The starting design is a 65-residue minibinder that rests three helices against peptide deformylase from the Rhizobium/Agrobacterium group and pairs its terminal strand with a target strand. All structures and outcomes here are computed, not measured, and real binding may differ.

Target: MTVRKIVSSLNRMLRQRSALVSLEDRTIGALVKDMLDTMYAAGGLGLAAVQIGVLKQVIVVDLSGGVPPSPQIFINPEVIEASGEQVVFREGCLSLPGVMVNVKRPANVHVRYRSIDGEVSEIMAHGLLAICLQHEIDHLDGVLITDHVSPEEF

Starting design: QKLTKKQQKVIELIEEYDEEVYGSDGEPDREKVVELWEDIRKEFAKLTFKEKIEVHEEDNGFIMI

The two are predicted to dock like this:
Amino acid sequence: MTVRKIVSSLNRMLRQRSALVSLEDRTIGALVKDMLDTMYAAGGLGLAAVQIGVLKQVIVVDLSGGVPPSPQIFINPEVIEASGEQVVFREGCLSLPGVMVNVKRPANVHVRYRSIDGEVSEIMAHGLLAICLQHEIDHLDGVLITDHVSPEEF
Amino acid sequence: QKLTKKQQKVIELIEEYDEEVYGSDGEPDREKVVELWEDIRKEFAKLTFKEKIEVHEEDNGFIMI
């Protein structure tokens, strides 16, 4: 078990775009293990690699909270279609202590990704999974939940 | 619908958070806000998946991602 330090919002690394993972990158298995250990220890439902200081396009999600473990791993994920229907969830983020914000997002997303085995896969995500995937994919683009609260505020 | 004691604890902490952030007489105490947030995170992590879903559906609910 290797629990990594979670990068906080004061670290400008969170604003950087994460790099695509090549099929030849042999470090991904160990990275995913560290990400899962860190996510479970922190009580989160998802984690992006940048949140432990690694600028690679890897996210993990486990909507069970690890009891029992039911992790999903997404490498180089891309939202290829998003529903017009939107929902609002009040989100927290492990990298943003003290922050809870209402975030409006597409209710459903079609995500293309590579699995841990290297295969290209697609998922039509709904409900909480759709929200978690969009939250974590945002991290890969340097986007935080605080960006969804416009200065032109409602 | 009736929340479990664990879910009620999370909701109570969120209410305290909201009172500190949005209530009142001046600027929020930032250290208290972070402390409440950490308490929320820890208590939310104890919930089952179903309990997490039910909490996020409350008017003052949330989801820790």

The binder's strand forms backbone hydrogen bonds with target R90 and G92. Its first two helices meet the target loop at P97–M100, and its third lies against target L45, L63, F89 and L128. Each variant alters the working design, the best so far, and residues not marked as the target's belong to the binder.

R30 has no steady target contact, A45 touches target G43, and F49 touches target L63 and L128. Is the binder predicted to be weaker or stronger with R30K/A45F/F49L? Weaker. F45 adds target Y40 and G65, L49 loses target L128, and K30 remains unengaged. No single replacement can be blamed.

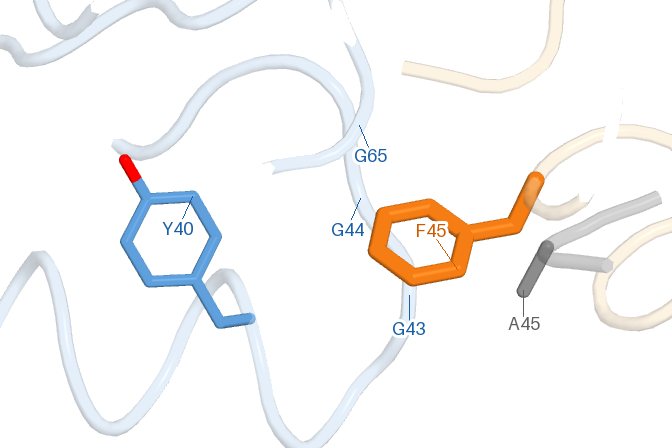
A45F beside target Y40, G43 and G65, with the old side chain gray, the new one orange and target residues blue. Here and below, any dashes link polar atoms that lie close in one sampled model; some don't hold up in repeat predictions, and the text doesn't count them.

F62, on the strand, lies against target R90 and M100. Is the binder expected to be worse than the working design after F62W? Yes, predicted binding is worse. Tryptophan keeps both partners and adds target G92, but A45 leaves target G43, so the larger ring may shift the binder.

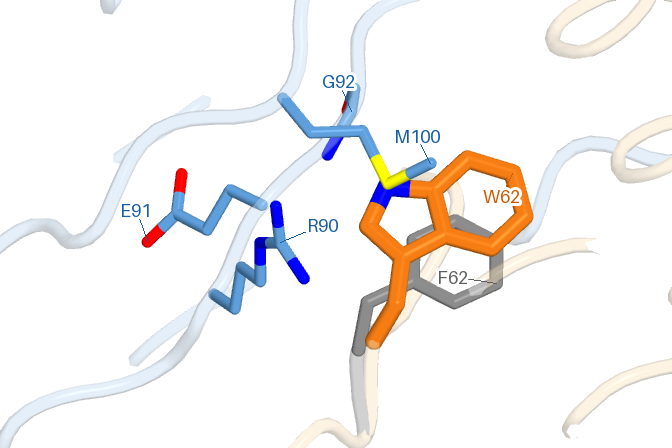
F62W beside target R90, G92 and M100.

W37, in the second helix, covers target C93 and L96–M100 and hydrogen-bonds to the target's V99 backbone. What is the expected outcome of W37T? Probably diminished binding. Threonine reaches only target G98, bonding to its backbone, and the lost coverage likely explains the decline.

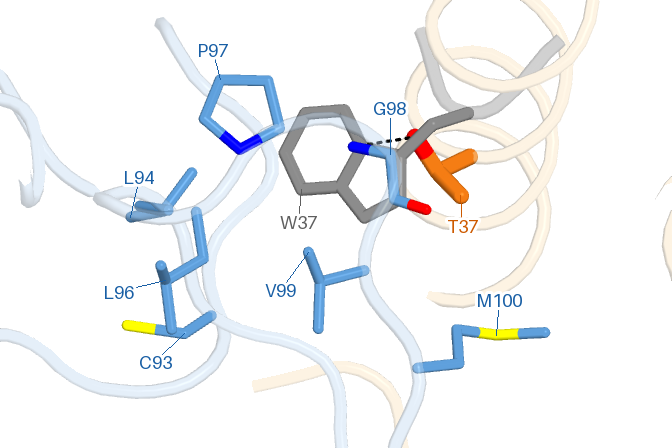
W37T beside target C93 and L96–M100.

F49, in the third helix, contacts target L63 and L128. Could F49L alone give a tighter hold? No, the predicted hold stays similar, and F49 remains. Leucine loses target L128, but new backbone bonds from G61 to target R90 and from I65 to target L45 may compensate.

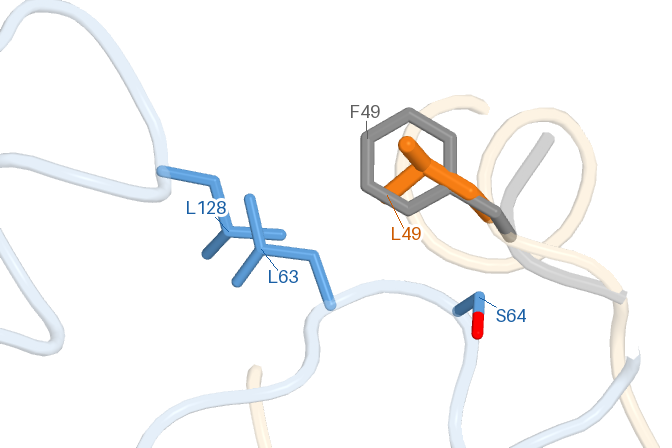
F49L beside target L63 and L128.

Does W37I, removing the ring that covers target C93 and L96–M100, weaken or strengthen the modelled association? It weakens it greatly, and the binder cannot be placed reliably. Hydrophobicity alone seems insufficient to replace tryptophan.

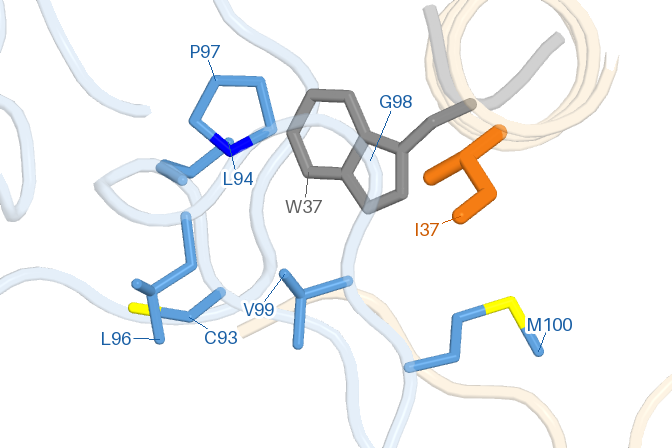
W37I beside target C93 and L96–M100.

G61, in the loop before the strand, grazes target R90. Weaker or stronger: the binder with G61W? Much weaker, in the prediction. W61 gains a backbone bond to target R90 while M64 loses target L94, which hardly explains the drop. The loop may need glycine's flexibility.

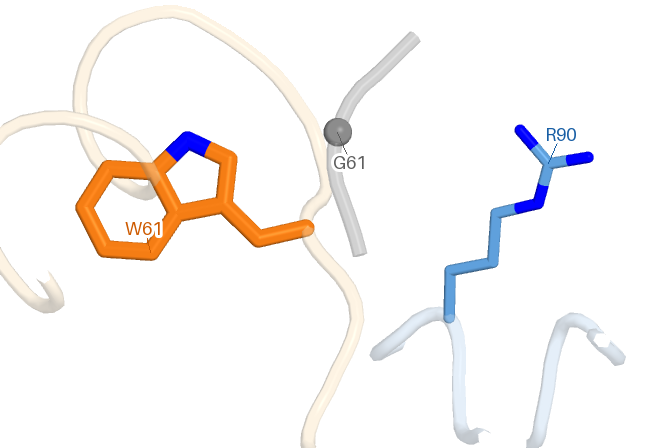
G61W beside target R90.

H56, in the third helix, rests against target F89. Is the binder worse after H56S? No, it is predicted to bind better, and H56S enters the working design. Serine only brushes target F89 and L128. No new contact explains the gain, though a smaller side chain may relieve crowding.

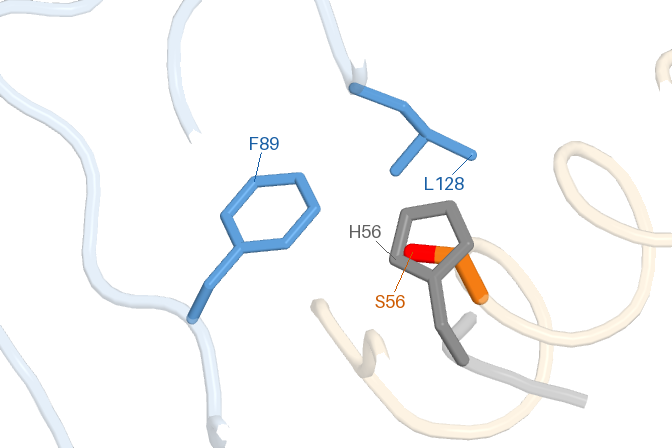
H56S beside target F89 and L128.

What is the expected outcome of F62Y, which adds a hydroxyl to the ring against target R90 and M100? Probably greatly diminished binding. Tyrosine trades target R90 for target G92, while W37 loses target C93 and F49 loses target L128. Accommodating the polar group may disturb the wider fit.

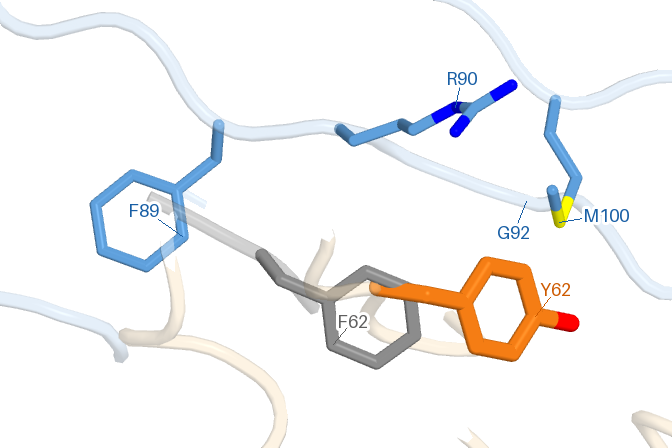
F62Y beside target R90, G92 and M100.

R41, in the second helix, bonds to the target's A42 backbone and touches target L94. Could R41N tighten the hold? No, the predicted hold is far looser, with no dependable placement. Asparagine is probably too short to span these partners.

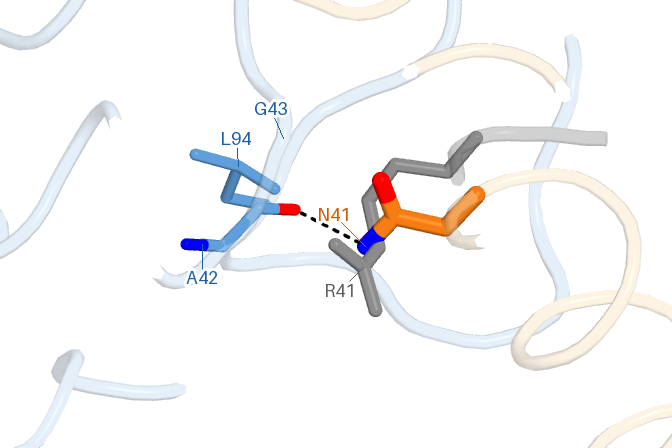
R41N beside target A42, G43 and L94.

Loop residue L47 skims target S64 and G65, I53 contacts target L128, and M64 meets target G92 and M100. Does L47H/I53M/M64I weaken or strengthen the predicted association? It weakens it severely. No reliable complex emerges, and the replacements' effects cannot be separated.

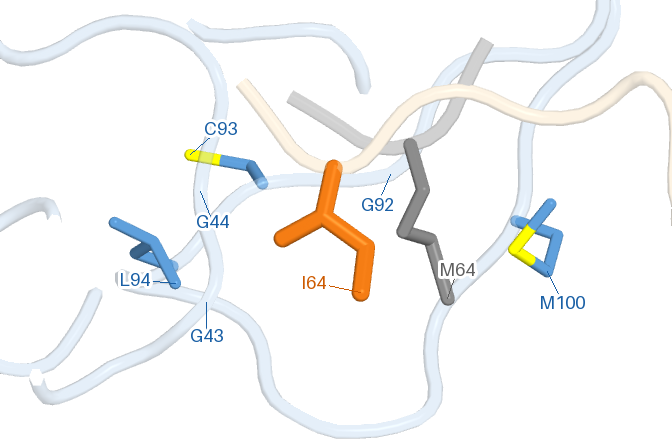
M64I beside target G92, L94 and M100.

W37 covers target C93 and L96–V99, F62 meets target R90 and M100, and M64 meets target G92 and M100. Is predicted binding weaker or stronger with W37Y/F62W/M64E? Far weaker, with the binder's position uncertain. F62W already hurts alone, and burying glutamate's charge could add to the cost.

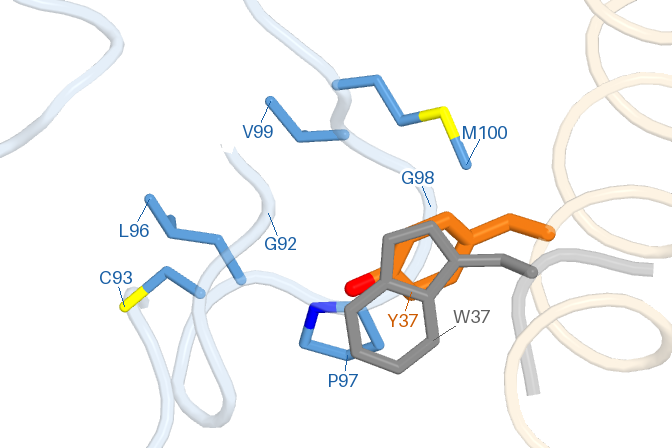
W37Y beside target C93 and L96–M100.

V34, in the second helix, sits against target P97. Is the binder worse after V34S? Yes, it is expected to bind much worse. Serine makes no lasting contact, and neighbouring V33 loses target G98. Valine against proline probably provides a small hydrophobic anchor for this end of the helix.

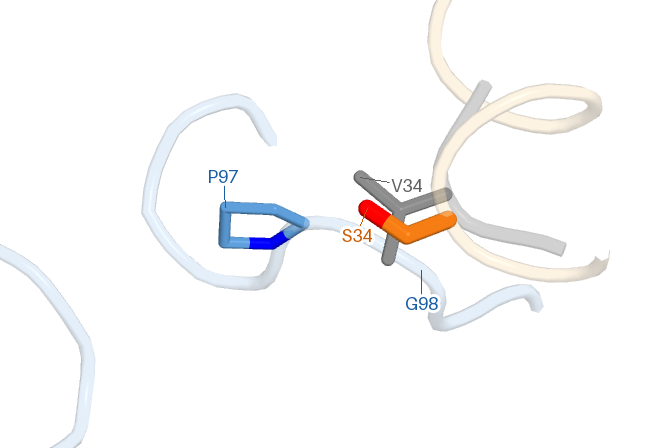
V34S beside target P97 and G98.

A45, in the second helix, touches only target G43. What is the expected outcome of A45F alone? Probably improved binding, so it joins H56S in the working design. The ring spreads over target Y40, G43, G44, L45 and G65, likely because glycines leave backbone exposed for a flat side chain. Its earlier loss comes in a different setting, with R30K/F49L and without H56S.

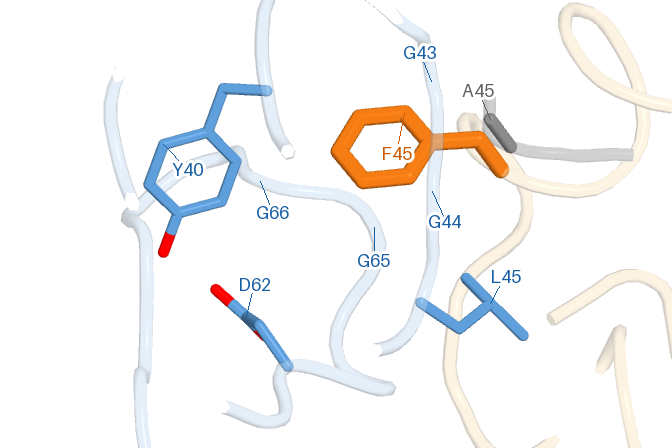
A45F beside target Y40, G43–L45 and G65.

L47 lightly touches target L63, S64 and G65. Could L47Q give a tighter hold? No, the computed hold is much looser, and no trustworthy arrangement appears. Such faint contacts explain little; leucine may instead support the binder's own fold.

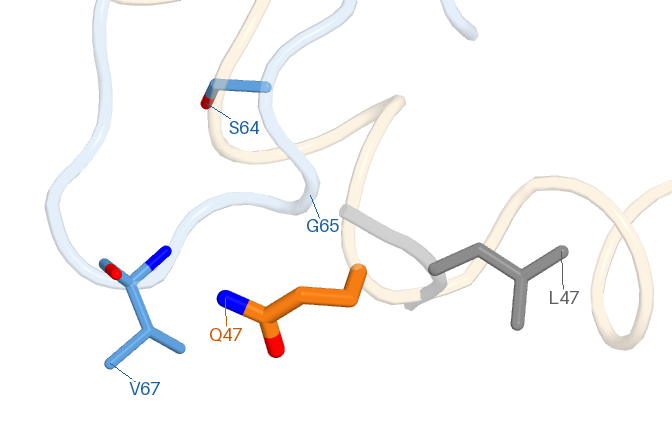
L47Q, overlaid on the earlier design's pose, near target S64, G65 and V67.

Y17, in the first helix, bonds to the backbone of target G98 and M100, W37 covers that same loop, and I53 meets target L128. Does Y17W/W37T/I53E weaken or strengthen the modelled association? It weakens it sharply, leaving the placement unresolved. Losing tyrosine's hydroxyl, shrinking W37 and putting a charge beside leucine could each contribute.

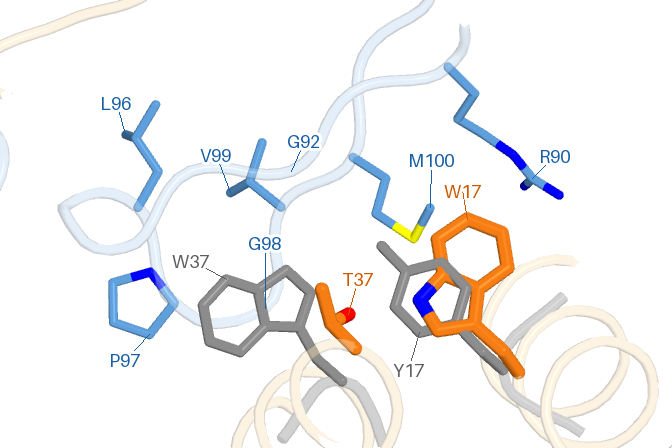
W37T and Y17W, overlaid on the earlier design's pose, near target R90 and L96–M100.

Weaker or stronger: the binder with L47R, replacing the leucine that skims target L63–G65? Far weaker, by prediction, and without a reliable bound structure. Together with the glutamine and histidine variants, this suggests that the position needs a nonpolar side chain.

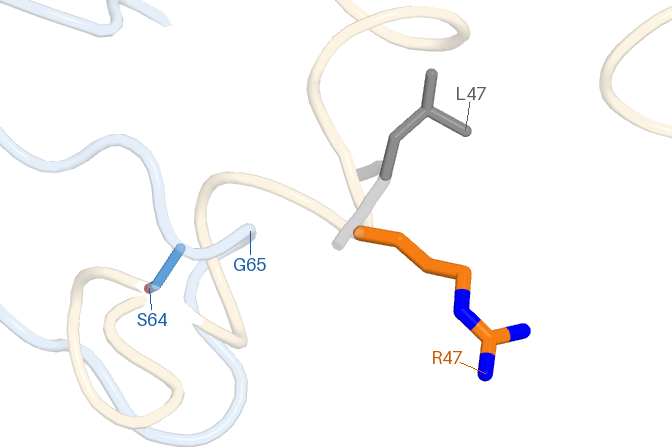
L47R, overlaid on the earlier design's pose, near target S64 and G65.

I14, in the first helix, now only grazes target R90. Is the binder worse than the working design after I14L? No, predicted binding is about the same, and I14 stays. L14 and I40 both gain contact with target M100, apparently adding little around a residue that is already covered.

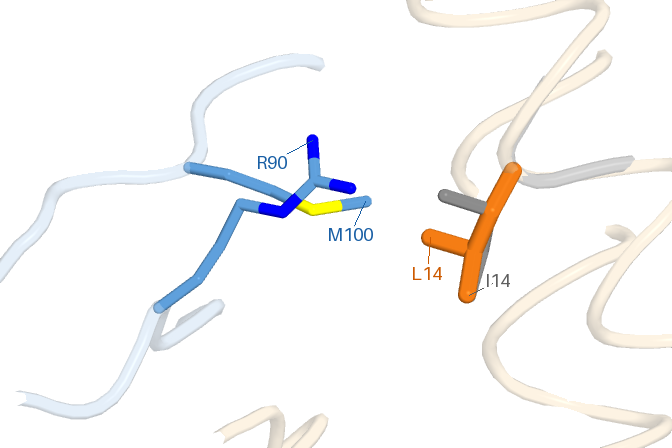
I14L beside target R90 and M100.

W37 covers target C93 and L96–M100, F49 meets target L63 and L128, and D59, in the third helix, forms a salt bridge with target R90. What is the expected outcome of W37T/F49L/D59V? Probably improved binding, and all three are kept. T37 bonds to the target's G98 backbone and, along with I40, touches target M100. L49 retains target L63, while V59 has no steady partner.

These contacts do not explain the gain. In the starting design W37T hurts and F49L is neutral, so D59V, the combination or the presence of H56S/A45F could be responsible.

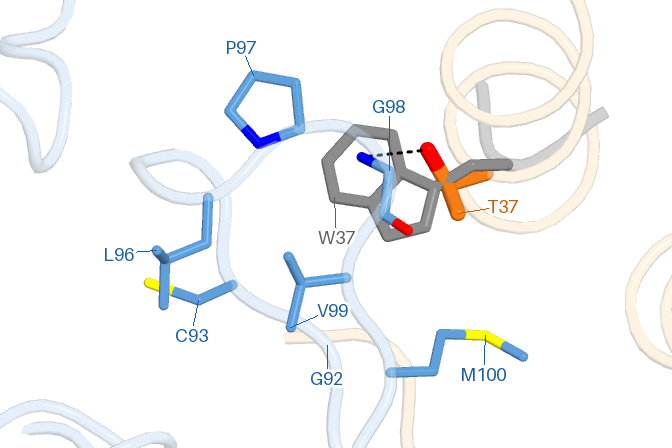
W37T beside target C93 and L96–M100.

The best design overall carries W37T/A45F/F49L/H56S/D59V and is predicted to bind far better than the starting design.

Final design: QKLTKKQQKVIELIEEYDEEVYGSDGEPDREKVVELTEDIRKEFFKLTLKEKIEVSEEVNGFIMI

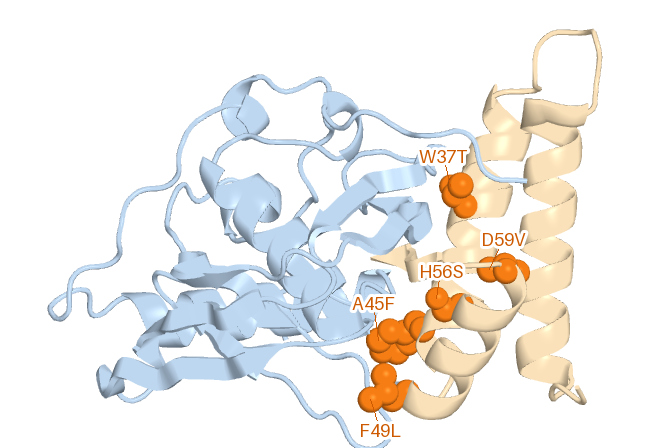
The final complex, with the target pale blue, the binder pale orange and side chains that differ from the start as orange spheres.

Against this target, the predictions favor a binder whose terminal segment pairs with the backbone of target R90, G92 and L94, with glycine at 61 and phenylalanine at 62. I63 and I65 supply nonpolar contacts and D18 a salt bridge to target R90, though none is varied. At the target's P97–M100 loop, the favored arrangement has nonpolar V34 and side chains at 17 and 37 that hydrogen-bond to the backbone. Tryptophan serves at 37, while threonine succeeds only in combination.

Elsewhere, the predictions favor a long arginine at binder position 41, a phenylalanine at 45 over the target's glycine-rich surface, leucine at 47 and a small serine at 56. Position 49 accepts either phenylalanine or leucine. They disfavor polar replacements at 34 or 47, isoleucine at 37, asparagine at 41, and larger side chains at 61 or 62, even when these add contacts.